# Designing a minibinder against a Christiangramia hemerythrin domain protein

Our target is a hemerythrin HHE cation binding domain-containing protein from Christiangramia, possibly just one domain of it. The site is a mostly helical surface of aromatic and aliphatic side chains mixed with charged ones.

Target sequence: MISNIQEHHSEEEIETIRLQNEVRQWKLELDFVAQEIEFYLDIFNSSLIKRTKVNRVDSEYLFDQFQDLREINHNILKTCQKFLPRLDEMNECDDIQCDHAFINAHIVLRKKIEKHLKEVRNIKYSAFCFLKDGIEKFLD

Starting minibinder, 64 residues long: DEEEEKLAELRERAKSADSPRELFDLLEEVETDSDESPEERRVAYEGIKEFVKEEERRFRRRRR

Predicted starting complex, target first:
């Protein structure tokens, strides 16, 4: 089977499969973001970082930010899981209003994911700068 | 094939790094380049974690 499009190809079925595939791609990306968040949490929880007084306020702030990002990332992953309904669940809705509600919810999810990924990038950059400066101080 | 060669190069850079500066330069490269893959980022993360573990071992011994 070459793709999820092989079965039926009514316009609604093709659109639903495409939207589901997009959600699957977001889930893969968010699964990796979860690994990145755990990397930074592990680093900020290490005994090396906890021993420095000079950067404690910044270190605790960044650790808290990654904890918040972890929770948000987890909640978005759960939402993606709800969006991966079997085709049967979509077909159980005979009303055009159900199709519009699904499409509208997908648009909201996209915007939420885009906002979250931007914030992840911002916080990662701040953490990188802190770690680079902190490592040089620890070794000198 | 080209991506596989880049991964091998990144692994060698992380493995052969002589200083924490080299590892954080690697992290900077993978975190700021929009074309970097998850595997490239993971290589940098793993190298930095190994360095941090070694520094924790050195610090613990000095504490005595």
């Amino acid at each position: 089977m070459i793709s999820n499009i092989q079965e039926h190809h009514s316009e609604e079925e093709i659109e639903t499969i495409r939207l589901q595939n997009e959600v699957r791609q977001w889930k893969l990306e968010l699964d990796f973001v979860a690994q990145e968040i755990e990397f930074y949490l592990d680093i900020f929880n290490s005994s090396l970082i906890k021993r420095t007084k000079v950067n404690r306020v910044d270190s605790e702030y960044l650790f808290d930010q990654f904890q918040d990002l972890r929770e948000i990332n987890h909640n978005i992953l759960k939402t993606c899981q709800k969006f991966l309904p079997r085709l049967d669940e979509m077909n159980e809705c005979d009303d055009i209003q159900c199709d519009h509600a699904f499409i509208n919810a997908h648009i909201v999810l996209r915007k939420k994911i885009e906002k979250h990924l931007k914030e992840v990038r911002n916080i990662k950059y701040s953490a990188f700068c802190f770690l680079k400066d902190g490592i040089e101080k620890f070794l000198d | 094939d080209e991506e596989e060669e880049k991964l091998a190069e990144l692994r060698e850079r992380a493995k052969s790094a002589d200083s924490p500066r080299e590892l954080f330069d690697l992290l900077e490269e993978v975190e700021t380049d929009s074309d970097e893959s998850p595997e490239e980022r993971r290589v940098a993360y793993e190298g930095i974690k190994e360095f941090v573990k070694e520094e924790e071992r050195r610090f613990r011994r000095r504490r005595r």

The target's hydrophobic residues here include F32, F39, L48, F128, L131 and I135, and its charged ones include E36, D42, K124, K132 and E136. The binder meets them with its second and third helices. Every structure and binding effect described here is computed, and none is measured. Each mutant is built on, and compared with, the current lead, meaning the best design so far.

## 1. E28I/F51W/E56V

What happens if we make E28I in helix 2 together with F51W/E56V in helix 3? Predicted affinity falls sharply. Isoleucine cannot keep E28's salt bridge to target K132, valine cannot keep E56's hydrogen bond to the target's S47 backbone, and tryptophan adds bulk beside target L139. The mutant has no reliable modelled pose, so these remain possible causes.

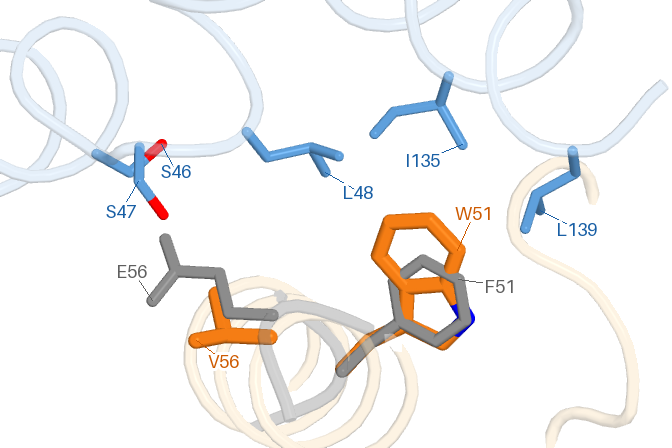
F51W and E56V overlaid on the starting pose near target S47, L48 and L139, with old side chains gray, new ones orange and target residues blue. Only one of the repeated predictions is pictured each time, with dashes for its possible hydrogen bonds; the text follows the consensus of the predictions, so the two can differ.

## 2. E56H/F59L

How does E56H/F59L, toward the end of helix 3, fare? It is far inferior by the score. The mutations replace the glutamate bonded to target S47 and the ring resting against target R51. Either could matter, but the new complex is too uncertain to tell.

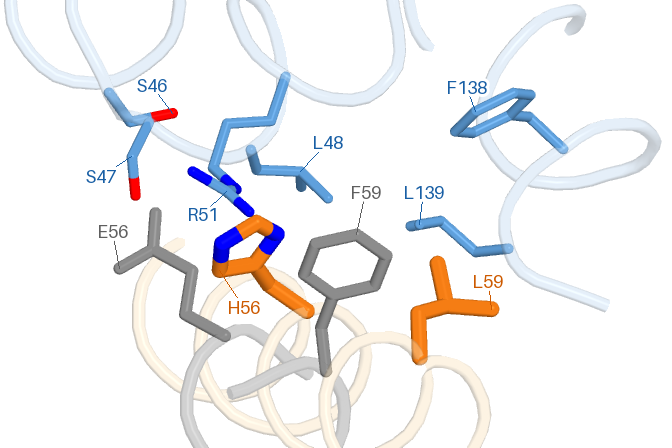
E56H and F59L beside target S47, L48 and R51.

## 3. P38E/Y45R

Suppose we add charges earlier in that helix, with P38E/Y45R? Predicted affinity drops steeply, and no dependable pose emerges. In the current lead, P38 touches target F32, while Y45 hydrogen-bonds to target E36 and lies against F39. Both mutations put a charge beside an aromatic ring of the target.

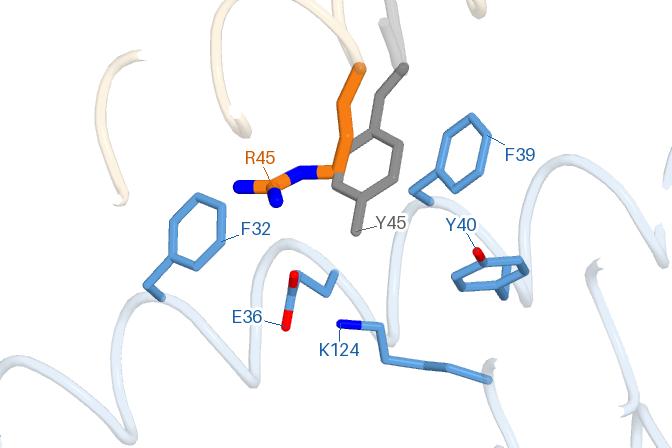
Y45R superimposed on the starting pose near target E36, F39 and Y40.

## 4. F24V/P38L

What about two hydrophobic replacements, F24V/P38L? Predicted affinity falls. Binder F24 reaches target F128, L131, K132 and I135, whereas the smaller valine loses F128 and L131. Leucine at 38 keeps the contact with target F32. The lost packing is a plausible cause, though neither mutation is tested alone.

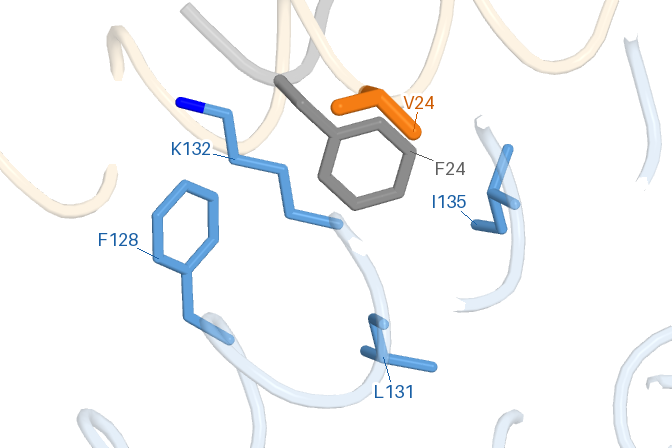
F24V among target F128, L131, K132 and I135.

## 5. Y45R

What does Y45R do by itself? It is far inferior by the score, and the binder cannot be placed with confidence. Arginine could in principle pair with target E36, so we infer that the position needs more than a polar partner, probably the tyrosine ring against target F39.

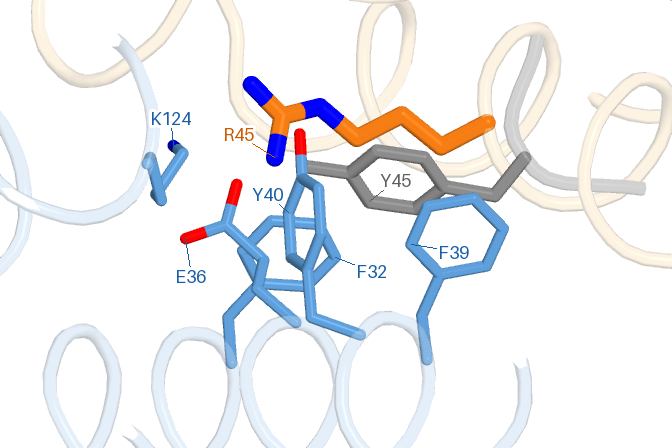
Y45R laid over the starting pose beside target F32, E36 and F39.

## 6. R21D

And if we reverse a charge on helix 2, with R21D? Predicted affinity declines. R21 sits near the like charge of target K132 but forms a salt bridge with E136. Aspartate turns that pairing into a likely repulsion, and binder P20 also loses touch with target L139.

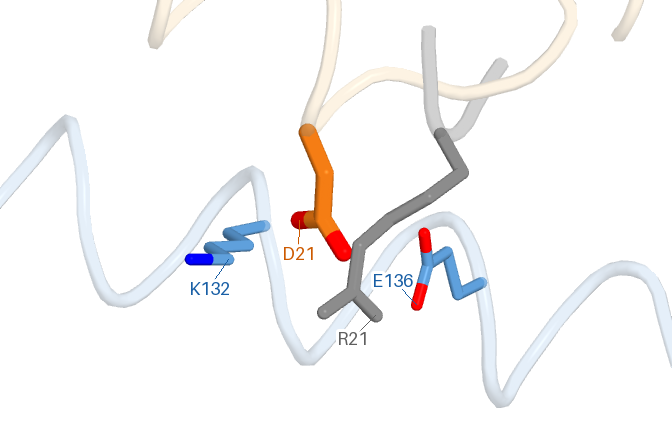
R21D with target K132 and E136.

## 7. L27F/E31S/E56L

Where does L27F/E31S/E56L take us? Predicted affinity falls a long way, leaving no trustworthy pose. The mutant enlarges a residue against target F128, gives up E31's salt bridge to target K124, and removes E56's means of bonding to target S47. We cannot divide the loss among them.

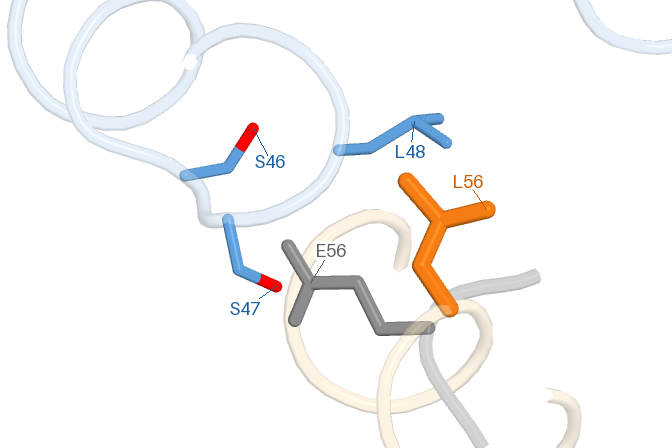
E56L overlaid on the starting pose near target S46, S47 and L48.

## 8. P38R

What follows from P38R alone? Predicted affinity rises, and this mutant becomes the current lead. Arginine lies against target F32 as proline does, and the new contacts appear elsewhere: binder Y45 with target Y40, and binder V52 with target I43. Perhaps the replacement lets helix 3 settle differently.

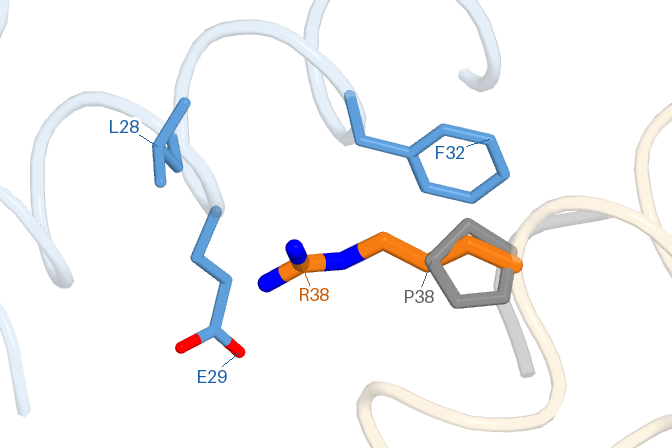
P38R near target L28, E29 and F32.

## 9. R42Q/E55L

With R38 in place, how does R42Q/E55L compare? It is far inferior by the score. R42 rests on target F32 and hydrogen-bonds to Q35, but glutamine only grazes them. Although L55 adds contact with target L48, binder V52 loses its own, and binder E56 loses a hydrogen bond to target S47. The added packing seems to displace existing interactions.

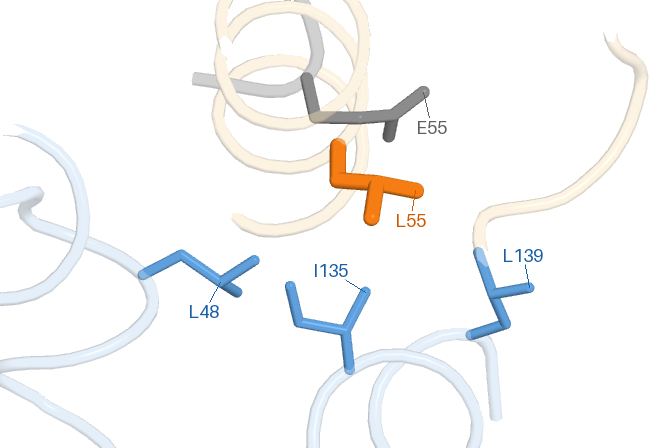
E55L beside target L48, I135 and L139.

## 10. R42F/V52E

What if we try R42F/V52E instead? Predicted affinity falls heavily. F42 touches target Q35 but lacks arginine's hydrogen bond and F32 contact. E52 trades valine's packing on target I43 and L48 for hydrogen bonds to S47. Binder R38 gains a salt bridge to target E29, while binder F51 and E55 leave target L139. The polar gains apparently fail to repay the lost packing.

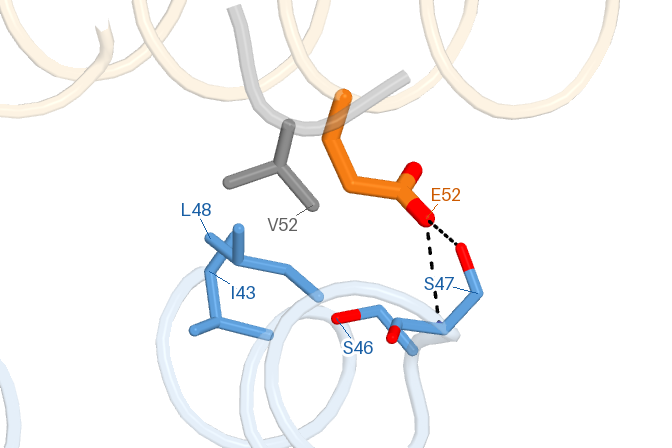
V52E among target I43, S46, S47 and L48.

## 11. P20L/R41I/K49R

How does P20L/R41I/K49R, spanning both helices, turn out? It is superior by the score, and all three mutations join the current lead. L20 keeps target I135, and R49 keeps lysine's contact with target F39 and salt bridge to D42. I41 stays on target F32, shedding both a salt bridge to E36 and a likely repulsion from K124. Binder E55 gains target L48, but the contacts gained with P38R disappear, so the contacts offer no clear explanation.

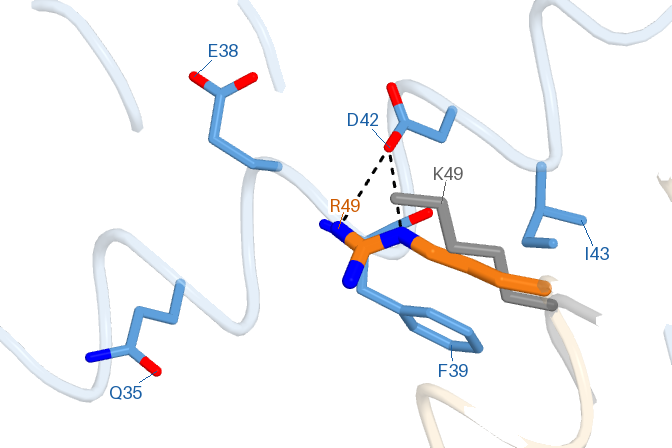
K49R near target E38, F39 and D42.

## 12. E31D

Does shortening an acid, with E31D, matter? Predicted affinity holds about level, and E31 stays. Both acids form a salt bridge to target K124 while sitting near the negative E36, so the balance of charges seems unaltered.

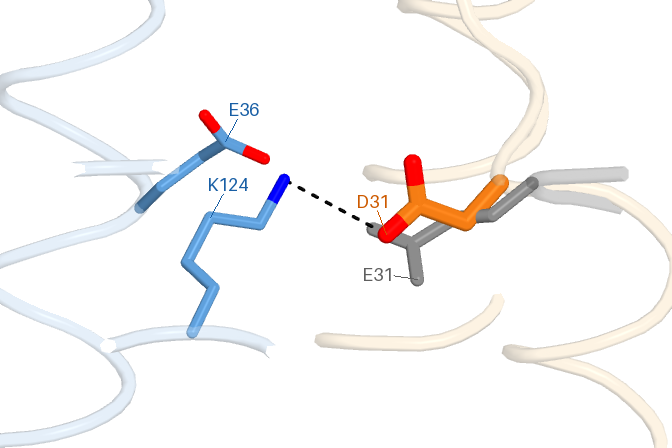
E31D with target E36 and K124.

## 13. E31P/R49E

What should we expect of E31P/R49E? Predicted affinity plunges, and no convincing complex is found. Proline removes the salt bridge to target K124 and may distort helix 2. Glutamate at 49 would face target D42 with a like charge. Either might be enough.

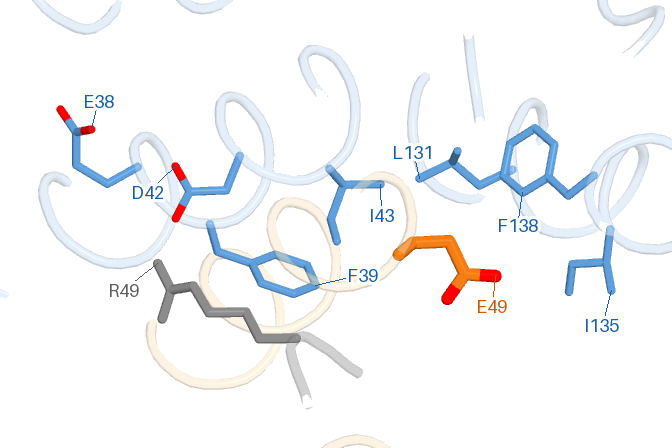
R49E superimposed on the current lead's pose near target E38, F39 and D42.

## 14. E28D

And shortening a different acid, with E28D? The score is essentially unchanged, so E28 remains. Aspartate still touches target F128 but loses the salt bridge to K132, and binder E55 slips off target L48. Neither interaction appears essential here.

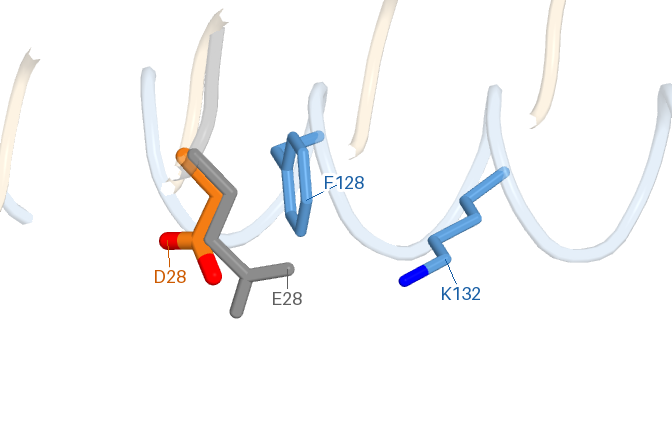
E28D beside target F128 and K132.

## 15. D1S/E31Y

What comes of D1S/E31Y? Predicted affinity rises, and both mutations enter the current lead. Y31 gives up the salt bridge to target K124 but lies against K124 and F128, hydrogen-bonds to Y40, and carries no charge to repel E36. Binder residue 1, in a loop, makes no lasting target contact in either form. That suggests the tyrosine, although no mutant isolates it.

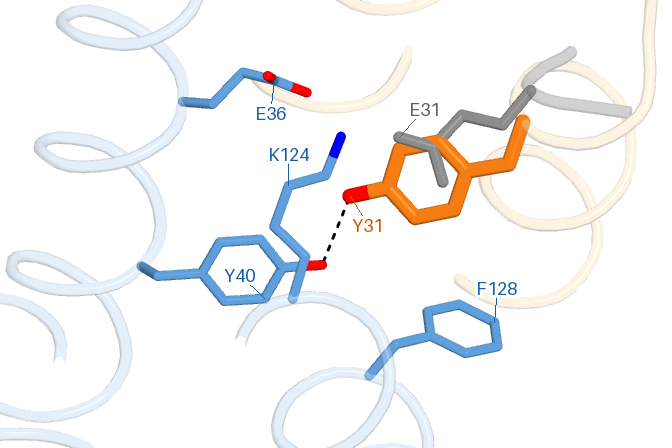
E31Y among target E36, Y40, K124 and F128.

## 16. R49Y/E55T/E56Q

What if we remove three charges from helix 3, with R49Y/E55T/E56Q? The mutant is far inferior by the score, and its placement is uncertain. Tyrosine cannot form R49's salt bridge to target D42, and glutamine may be a weaker partner than E56 for target S47. E55 only brushes target R51, so it has less to lose, but the effects cannot be separated.

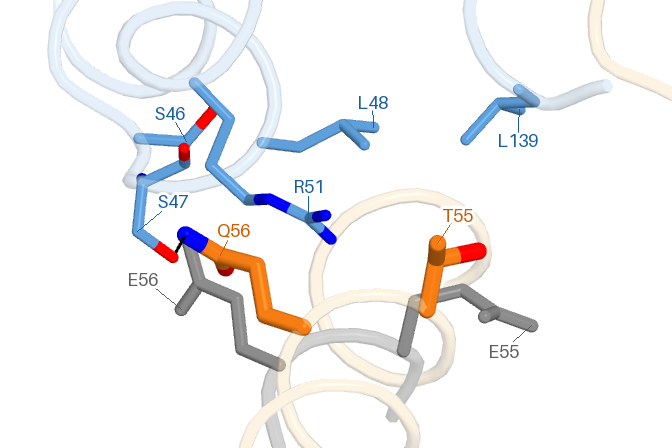
E56Q and E55T laid over the current lead's pose near target S47, L48 and R51.

## What this target asks of a binder

The best design is mutant 15, carrying D1S/P20L/E31Y/P38R/R41I/K49R. It is far superior to the start by the score, and its interface is predicted with confidence.

Final sequence: SEEEEKLAELRERAKSADSLRELFDLLEEVYTDSDESREEIRVAYEGIREFVKEEERRFRRRRR

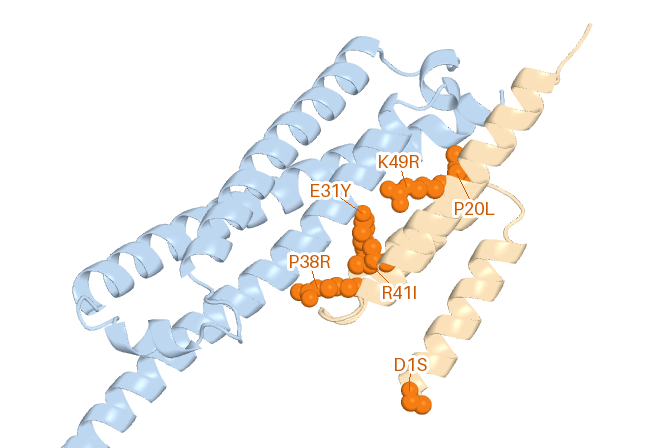
The whole final complex, with the target pale blue, the binder pale orange and side chains that differ from the start as orange spheres.

On binder helix 2, the predictions favor hydrophobic cover for target F128, L131 and I135: a large ring at 24, flanked by L20 and L27, with tyrosine at 31 also reaching target Y40. Arginine is preferred to aspartate at 21, opposite target E136. Binder D25 and E28 pair with target K132, though either acid serves at 28.

On helix 3, they favor R38, I41 and R42 around target F32, tyrosine at 45 against target E36 and F39, and a positive charge at 49 facing target D42. Farther along, they favor a hydrophobic residue at 52 for target L48 and glutamate at 56 for target S47.

The clearest things to avoid, judging by single mutations, are arginine at 45 and aspartate at 21. Combined mutations also argue, less directly, against shrinking F24, putting proline at 31, placing acids at 49 or 52, and replacing R42 or E56.